# Substitutions in a nanobody against YddM

Our target was the putative HTH-type transcriptional regulator YddM, from Brevundimonas.

Target sequence: MTKMTAPTHPGEIIRDHILPAFGLTIVSAAEALGVARPGFNTMLNGKRALTHEMALKIEALTGVSAEMLTNAQNEYDLAEARARKREIVAGIKKLQPIAA

Starting nanobody, numbered sequentially along the chain: QVQLQESGGGLVQPGGSLRLSCAASGFTSDKDPMYWVRQAPEKGLEWVSTIIPLLDVTYYKDSVKGRFTVSRDNAKNTLYLQMNSLKPEDAAQYYCAKVEPKKDDGGTTDVVKEYRGQGTQVTVSS

Here is the predicted structure of the unmutated complex.
């Protein structure tokens, strides 16, 4: 079902590891990024997906790779989907490739 | 009890090397950002280097780039600062610090908690 370490939402990575490294609060970070604080805070708490646009803004601000952040969102989303795997893949039968 | 303890300071000649250590204990996470700051006599604190262990990302003050390397030994929960090509202007008390988000009773992480050790002295003289 899950890996030994569950994936962390990229919003929590930004909130707990990136913003503190730059001495930024949620308020000052939202100002620096030019974004509304409520939606930003919702993303930081893992309740809203990190968008590619936001990832690029954070990269511009901090130098942390937008690719790293978007990969973290993808890993989080896939882990969440895997928790519902039985439901998602119901009725799908594995194929074998055509033998040569 | 959270604790940071620096060691490895000493007297070196210009051009010499030192490796500073910062042993961390009592923290709930070994992935929080850590950094080195320094303070020369009668001067303010000066940022030197930061590591974000979760992301394996490092940052350096321009004047130390290429000479200093920050790294971590996860097994020992220890932060290192390798200082090469030391100059007289690098002489200072060096402190390691760790930051973690502080959740207040309002359920937000709008504040940051900083922890800092007692420091270790680096002296550079001919």
């Amino acid at each position: 079902m899950t890996k030994m370490t569950a994936p962390t939402h990229p919003g929590e990575i930004i909130r707990d590891h990136i913003l503190p490294a730059f001495g930024l609060t949620i308020v000052s970070a939202a100002e620096a990024l030019g974004v509304a604080r409520p939606g930003f805070n919702t993303m930081l708490n893992g309740k809203r997906a990190l968008t590619h646009e936001m990832a690029l803004k954070i990269e511009a601000l901090t130098g942390v790779s937008a690719e790293m952040l978007t990969n973290a969102q993808n890993e989080y989303d896939l882990a969440e989907a895997r928790a519902r795997k039985r439901e998602i893949v119901a009725g799908i039968k594995k194929l074998q490739p055509i033998a040569a | 009890q959270v604790q940071l303890q620096e060691s490895g300071g000493g007297l070196v000649q210009p051009g010499g090397s030192l490796r500073l250590s910062c042993a961390a204990s009592g923290f709930t996470s070994d992935k929080d950002p850590m950094y080195w700051v320094r303070q020369a006599p009668e001067k303010g604190l000066e940022w030197v280097s930061t590591i974000i262990p979760l992301l394996d990302v490092t940052y350096y003050k321009d004047s130390v780039k290429g000479r200093f390397t920050v790294s971590r030994d996860n097994a020992k929960n220890t932060l290192y600062l390798q200082m090469n090509s030391l100059k007289p202007e690098d002489a200072a008390q060096y402190y390691c610090a760790k930051v973690e988000p502080k959740k207040d009773d309002g359920g937000t992480t709008d504040v940051v908690k900083e922890y800092r050790g007692q420091g270790t002295q680096v002296t550079v003289s001919s």

Every structure and binding outcome you will meet here was computed, and none was measured.

## 1. D110E

Let's begin in the nanobody's CDR3, with D110E. In silico, this mutant's affinity was on par with that of the starting design. D110 only grazed the target's T25 and I26, and the glutamate grazed T25 alone. The same charge on a longer side chain apparently mattered little at the rim of the interface, and the starting design remained the current lead.

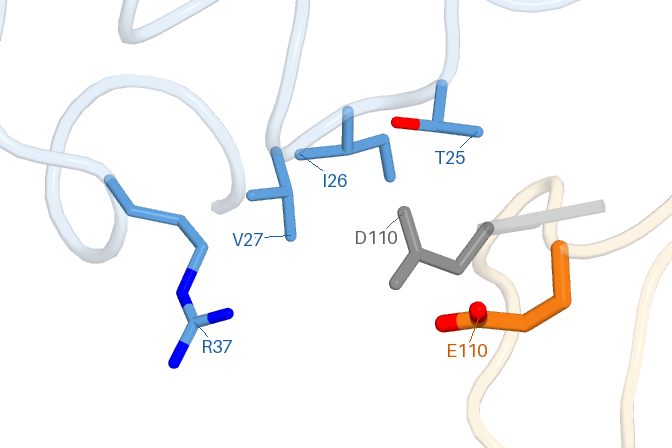
D110E, with the old side chain in gray, the new one in orange, and target residues T25, I26, V27 and R37 in blue. Here and below, any dashes link polar atoms that lie close in one sampled model; only those that persist from model to model count as bonds in the text.

## 2. L55F

Over in CDR2, predicted binding for L55F was weaker than for the current lead. The leucine had nestled against a hydrophobic patch formed by the target's I13, I18, V64 and M68. With phenylalanine, the nanobody could not be placed reliably. Both side chains are nonpolar, so my reading is that the broad, rigid ring had an unsuitable shape for this patch.

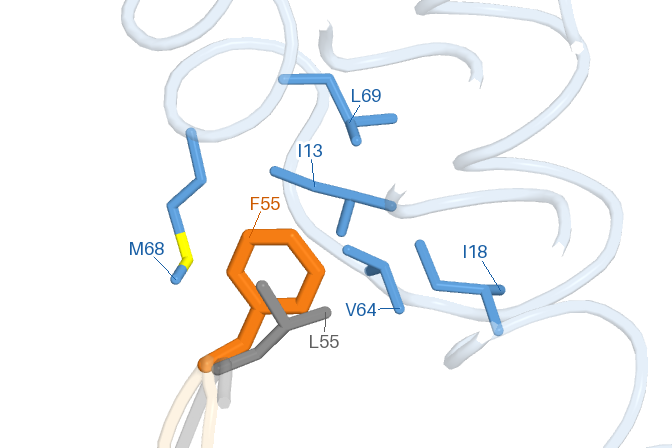
L55F beside target residues I13, I18, V64, M68 and L69.

## 3. V57I

V57I, also in CDR2, was expected to raise affinity for the target. The valine had only brushed the target's M68, whereas isoleucine settled against V64 in the same hydrophobic patch. Isoleucine keeps valine's branching and adds one carbon, plausibly just enough reach to bury more nonpolar surface. This mutant became the current lead.

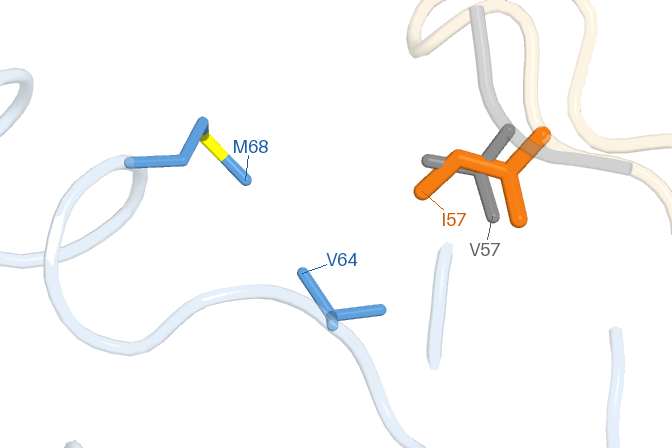
V57I with the target's V64 and M68.

## 4. V99G

With V99G in CDR3, computed affinity declined relative to the current lead. Valine and glycine both made only glancing contact with the target's P20, and the nanobody's D104 even gained a hydrogen bond to the target's N45. So the contacts did not explain the loss. Glycine may have loosened the base of the loop. V99 stayed.

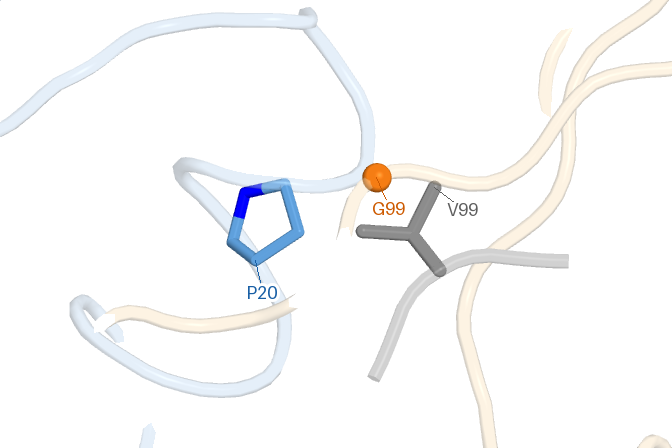
V99G next to the target's P20.

## 5. I52K

Back in CDR2, modelled binding for I52K was far weaker than for the current lead. The isoleucine had rested on H17 and A21, along a helix of the target, and the mutant gave no dependable complex. A lysine there would probably have had to shed water from its charged tip with no acidic partner to compensate.

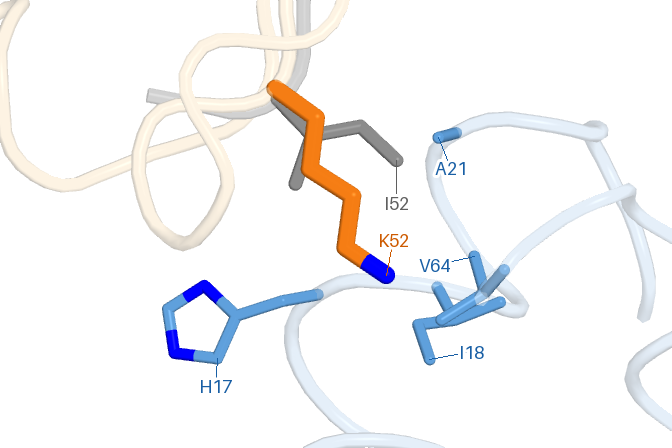
I52K laid onto the earlier design's pose, with target residues H17, I18, A21 and V64.

## 6. P33W

Now to CDR1, where P33W was predicted to lower affinity sharply. The proline had shared the target's H17 and A21 with the nanobody's I52. With tryptophan, the bound arrangement became uncertain. Proline is compact and restrains the backbone, so the largest side chain may have both crowded the target helix and changed the loop's shape.

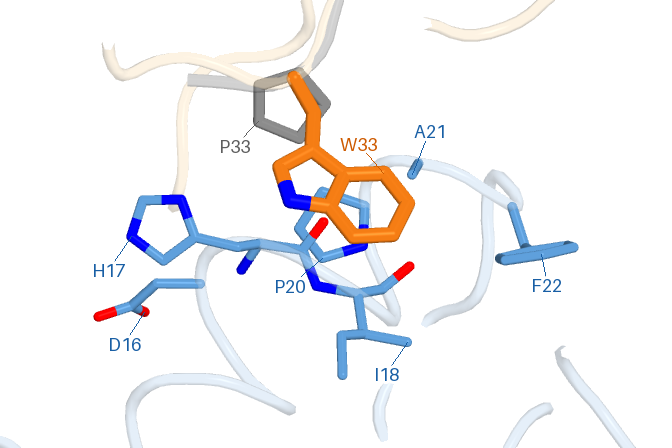
P33W laid onto the earlier design's pose, with target residues D16, H17, I18, P20, A21 and F22.

## 7. L54H

In silico, the affinity of the CDR2 mutant L54H fell far below that of the current lead. Leucine had lain against the target's I13 and H17, and histidine left us no trustworthy structure to inspect. Its ring nitrogens need hydrogen-bonding partners, which the hydrocarbon side chain of I13 cannot supply, so polarity was a likely problem.

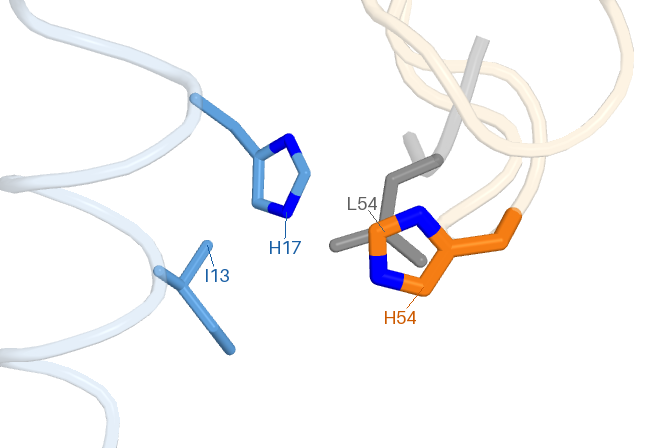
L54H alongside the target's I13 and H17.

## 8. T50I

For T50I, at the start of CDR2, predicted binding was much weaker than for the current lead. Threonine had sat against the target's A21, and the mutant found no convincing placement. The substitution replaced a hydroxyl with an ethyl group, and either the lost polarity or the extra bulk could have been responsible. The current lead still carried V57I alone.

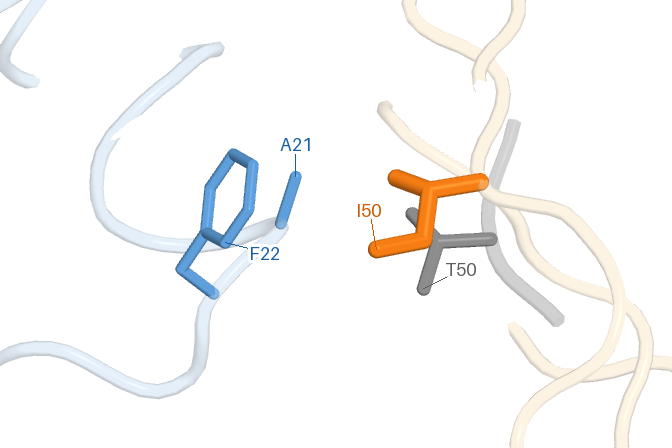
T50I near target residues A21 and F22.

## 9. L54F

Returning to position 54, L54F was expected to raise affinity. Phenylalanine engaged the same target residues as leucine, I13 and H17, so any gain presumably came from a better fit. A flat, nonpolar ring could cover more of both without histidine's polar nitrogens. The substitution was carried forward, making V57I/L54F the current lead.

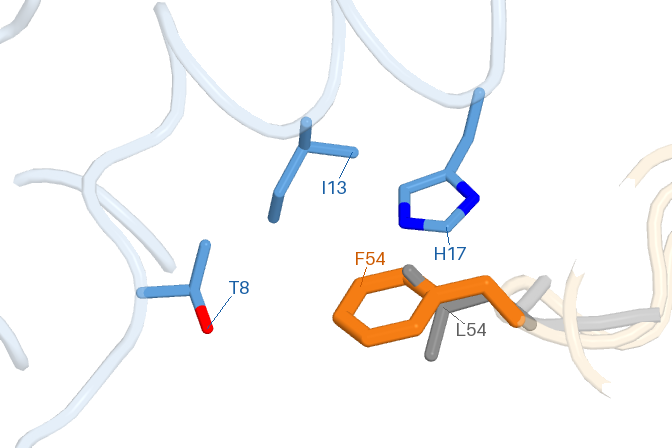
L54F with target residues T8, I13 and H17.

## 10. P33Y

With P33Y in CDR1, computed affinity dropped steeply relative to the current lead. Where proline had fitted against the target's H17 and A21, tyrosine yielded no well-defined complex. This echoed tryptophan, and again suggested too much bulk, the loss of proline's backbone restraint, or both.

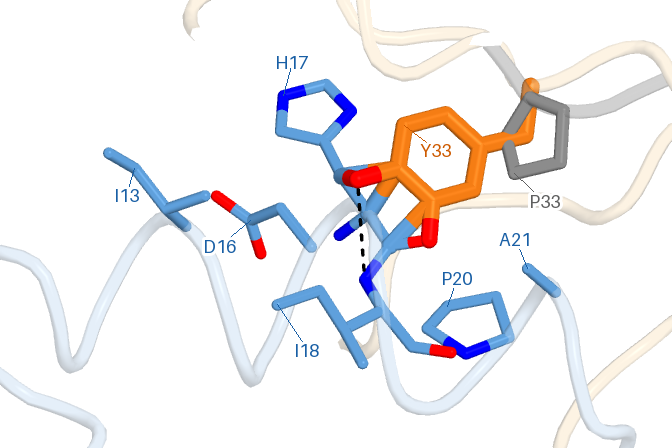
P33Y among target residues I13, D16, H17, I18, P20 and A21.

## 11. F54I

Modelled binding for F54I, in CDR2, was far weaker than for the current lead. Phenylalanine had spanned the target's I13 and H17, while isoleucine held on to H17 only. Notice that leucine, with the same atoms as isoleucine, had reached both. Branching next to the backbone may have kept the side chain from I13, so hydrophobicity alone seemed insufficient. F54 stayed.

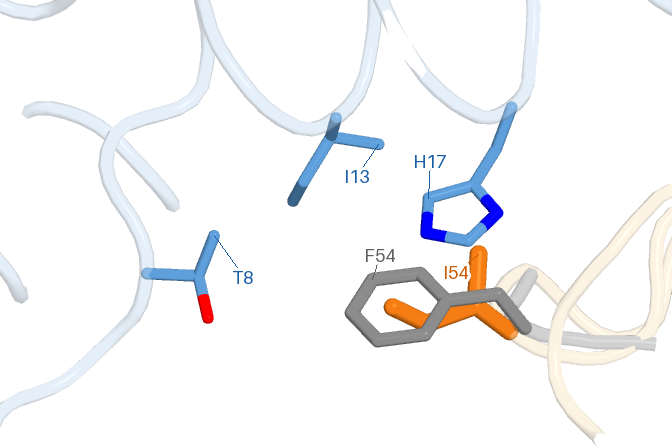
F54I beside target residues T8, I13 and H17.

## 12. L55V

One residue along, L55V was predicted to lower affinity. In the current lead, leucine reached the target's I13, I18 and M68, and the shorter valine retained only M68. Put this beside L55F, and you see that a larger and a smaller side chain both fared worse. The patch appeared to suit leucine's length and shape.

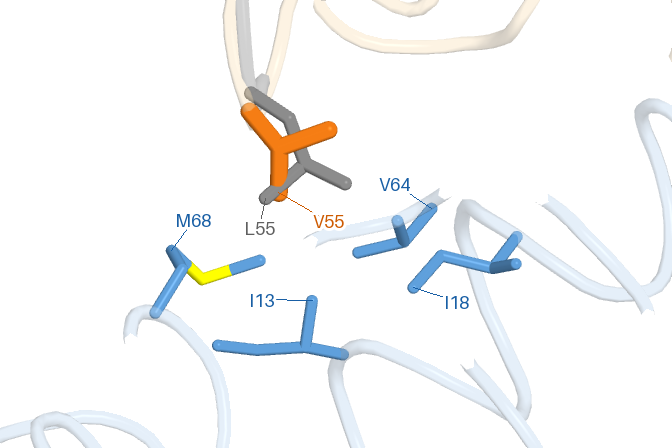
L55V with the target's I13, I18, V64 and M68.

## 13. I52P

In silico, the affinity of the CDR2 mutant I52P declined greatly relative to the current lead. Isoleucine had covered the target's H17 and A21, but with proline no reliable binding mode emerged. Proline has less reach and lacks a backbone NH, so it may have distorted the loop. Like lysine, it was probably a poor replacement for isoleucine's branched hydrocarbon surface.

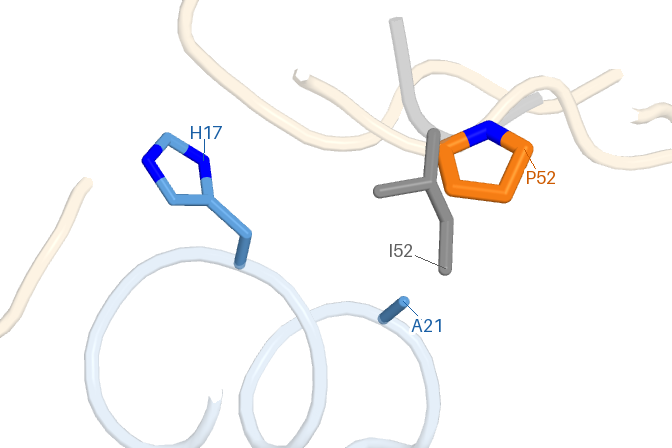
I52P laid onto the earlier design's pose, with target residues H17 and A21.

## 14. K102E

For K102E, a charge reversal in CDR3, predicted binding was stronger than for the current lead. The lysine had made no lasting contact with the target. Glutamate formed a hydrogen bond to the backbone of the target's I26 and also leaned against that residue.

Why might that suit this spot? I26 lay at the start of a helix, where exposed backbone NH groups often welcome a carboxylate. That gain seemingly outweighed a lost contact between the nanobody's V112 and the target's P20. V57I/L54F/K102E became the current lead.

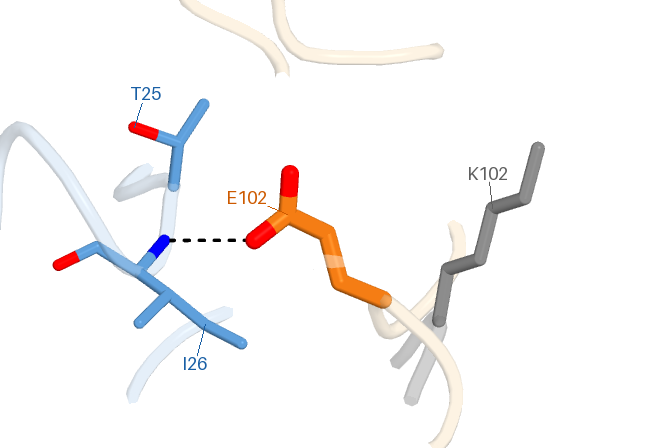
K102E with target residues T25 and I26, the old binder laid onto the new pose.

## 15. D104R

D104R, another charge reversal in CDR3, was expected to lower affinity. Aspartate had only skimmed the target's N41 and N45, and arginine found no stable partner. Elsewhere, the nanobody's P33 lost its packing against the target's P20, as did the nanobody's E102 against the target's I26. The cost may therefore have been indirect, and D104 stayed.

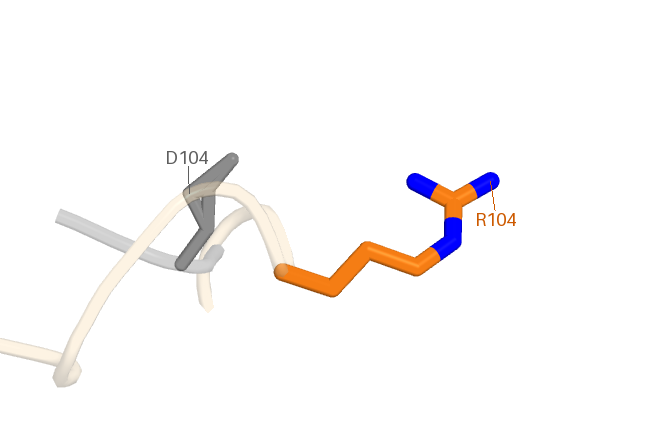
D104R, the old binder laid onto the new pose, with no target residue close enough to draw.

## 16. G107R

With G107R, further along CDR3, computed affinity declined relative to the current lead. Glycine had lightly touched the target's I26, V27 and R37. Arginine ended up near the target's K47, another positive charge, and the nanobody shifted.

Its T108 gained hydrogen bonds to the target's R15 and D16, along with packing against R15. But its P33 came away from the target's P20, and its E102 lost both the hydrogen bond and the packing at the target's I26. Repulsion and these losses probably outweighed the new contacts.

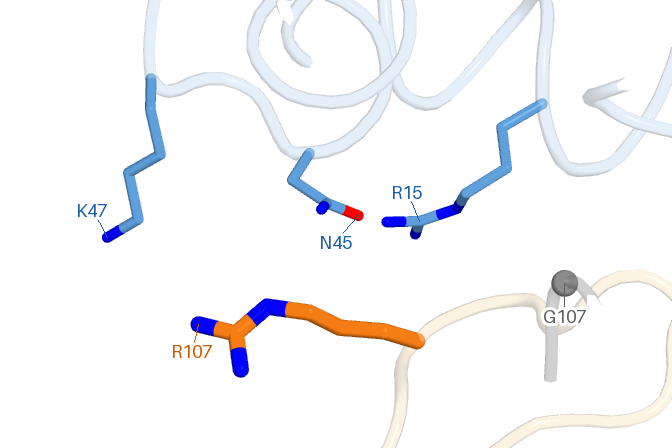
G107R with target residues R15, N45 and K47, the old binder laid onto the new pose.

## 17. P33V

Modelled binding for the CDR1 mutant P33V was far weaker than for the current lead. Yet valine met the same target residues as proline, H17, P20 and A21, so the contacts offered no explanation. Because valine is close to proline in size, I would infer that the ring's shape or its hold on the backbone mattered, beyond simply being small.

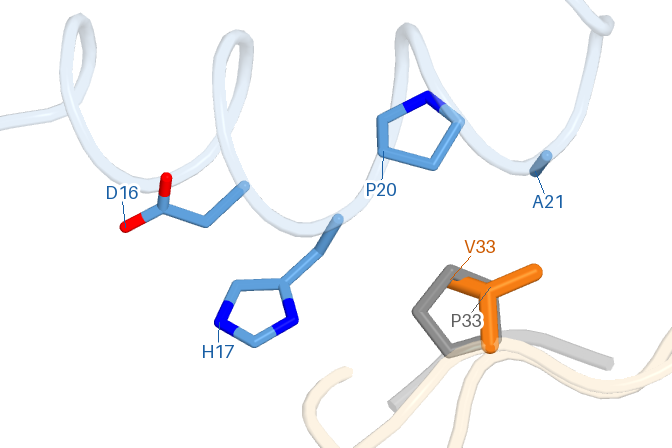
P33V beside target residues D16, H17, P20 and A21.

## 18. V111Y

In CDR3, V111Y was predicted to lower affinity. Valine and tyrosine each made only marginal contact with the target's T25, which left the decline unexplained. The larger ring gained no new partner, and it may have sat less comfortably within the loop. V111 stayed.

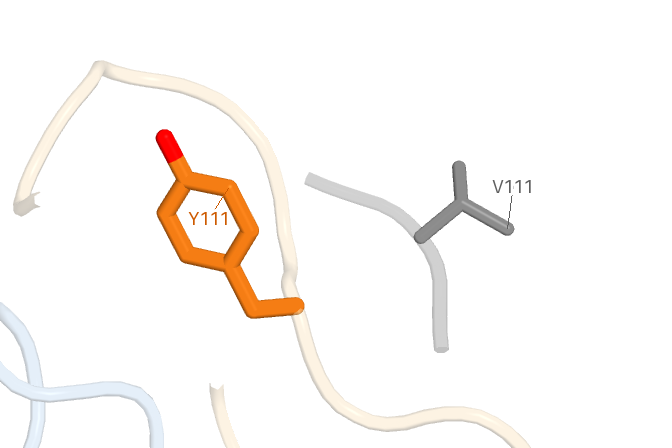
V111Y, the old binder laid onto the new pose, with no target residue near enough to show.

## 19. P33L

In silico, the affinity of the CDR1 mutant P33L fell far below that of the current lead. Proline had fitted against the target's H17, P20 and A21, and with leucine the complex could not be modelled convincingly. Aliphatic and aromatic replacements had thus all fared badly, which again pointed to proline's particular geometry. The current lead was unchanged.

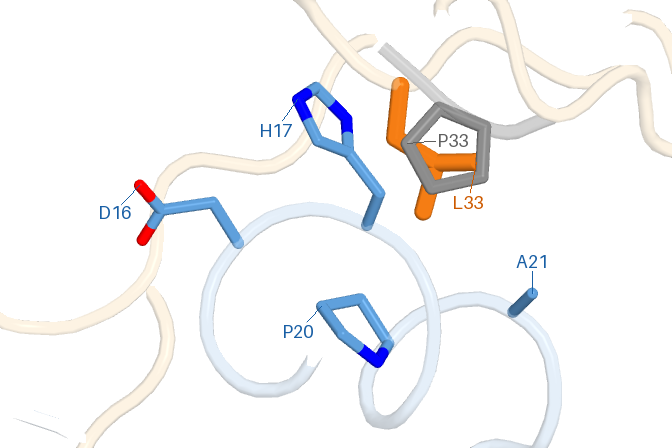
P33L with the target's D16, H17, P20 and A21.

## What this target wants from a binder

The best design overall was V57I/L54F/K102E, which was predicted to bind far better than the starting nanobody and had a confidently modelled interface.

Its sequence: QVQLQESGGGLVQPGGSLRLSCAASGFTSDKDPMYWVRQAPEKGLEWVSTIIPFLDITYYKDSVKGRFTVSRDNAKNTLYLQMNSLKPEDAAQYYCAKVEPEKDDGGTTDVVKEYRGQGTQVTVSS

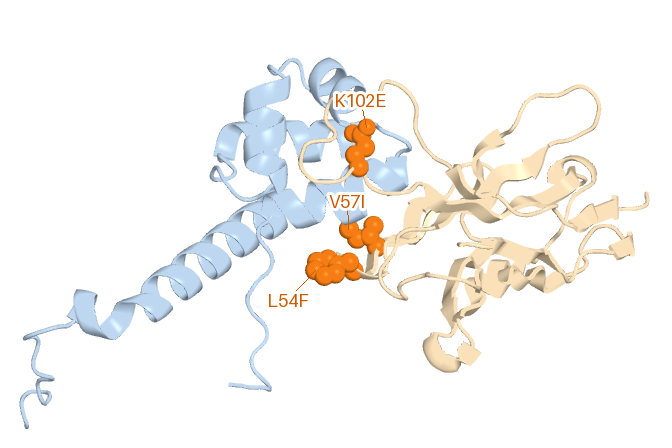
The whole final complex, with the target in pale blue, the nanobody in pale orange and the side chains that differ from the start as orange spheres.

So what should you take away? First, the predictions favored closely fitted nonpolar side chains in CDR2. That meant an aromatic ring at 54 against the target's I13 and H17, leucine at 55 in the patch of I13, I18, V64 and M68, and isoleucine at 57 reaching V64.

Second, they favored keeping the nanobody's rigid P33 and branched I52 on the target helix bearing H17 and A21, with the small T50 nearby. The nanobody's K31 hydrogen-bonded through its backbone to the target's H17, its Y59 met the target's F22 and T62 backbone, and its P101 lay against the target's D16 and P20, although those three positions were never varied.

Third, in CDR3 they favored glutamate at 102, able to accept a hydrogen bond from the backbone of the target's I26, and valine over glycine at 99, by the target's P20.

As for what to avoid, the largest predicted losses came from replacing the nanobody's P33, or from placing lysine or proline at 52, isoleucine at 50, or histidine or isoleucine at 54. Resizing L55, or introducing arginine at 104 or 107 or tyrosine at 111, also lowered predicted affinity. Across the series, the predictions favored side chains whose shape matched their own patch of YddM, and extra bulk or hydrophobicity alone was no reliable guide.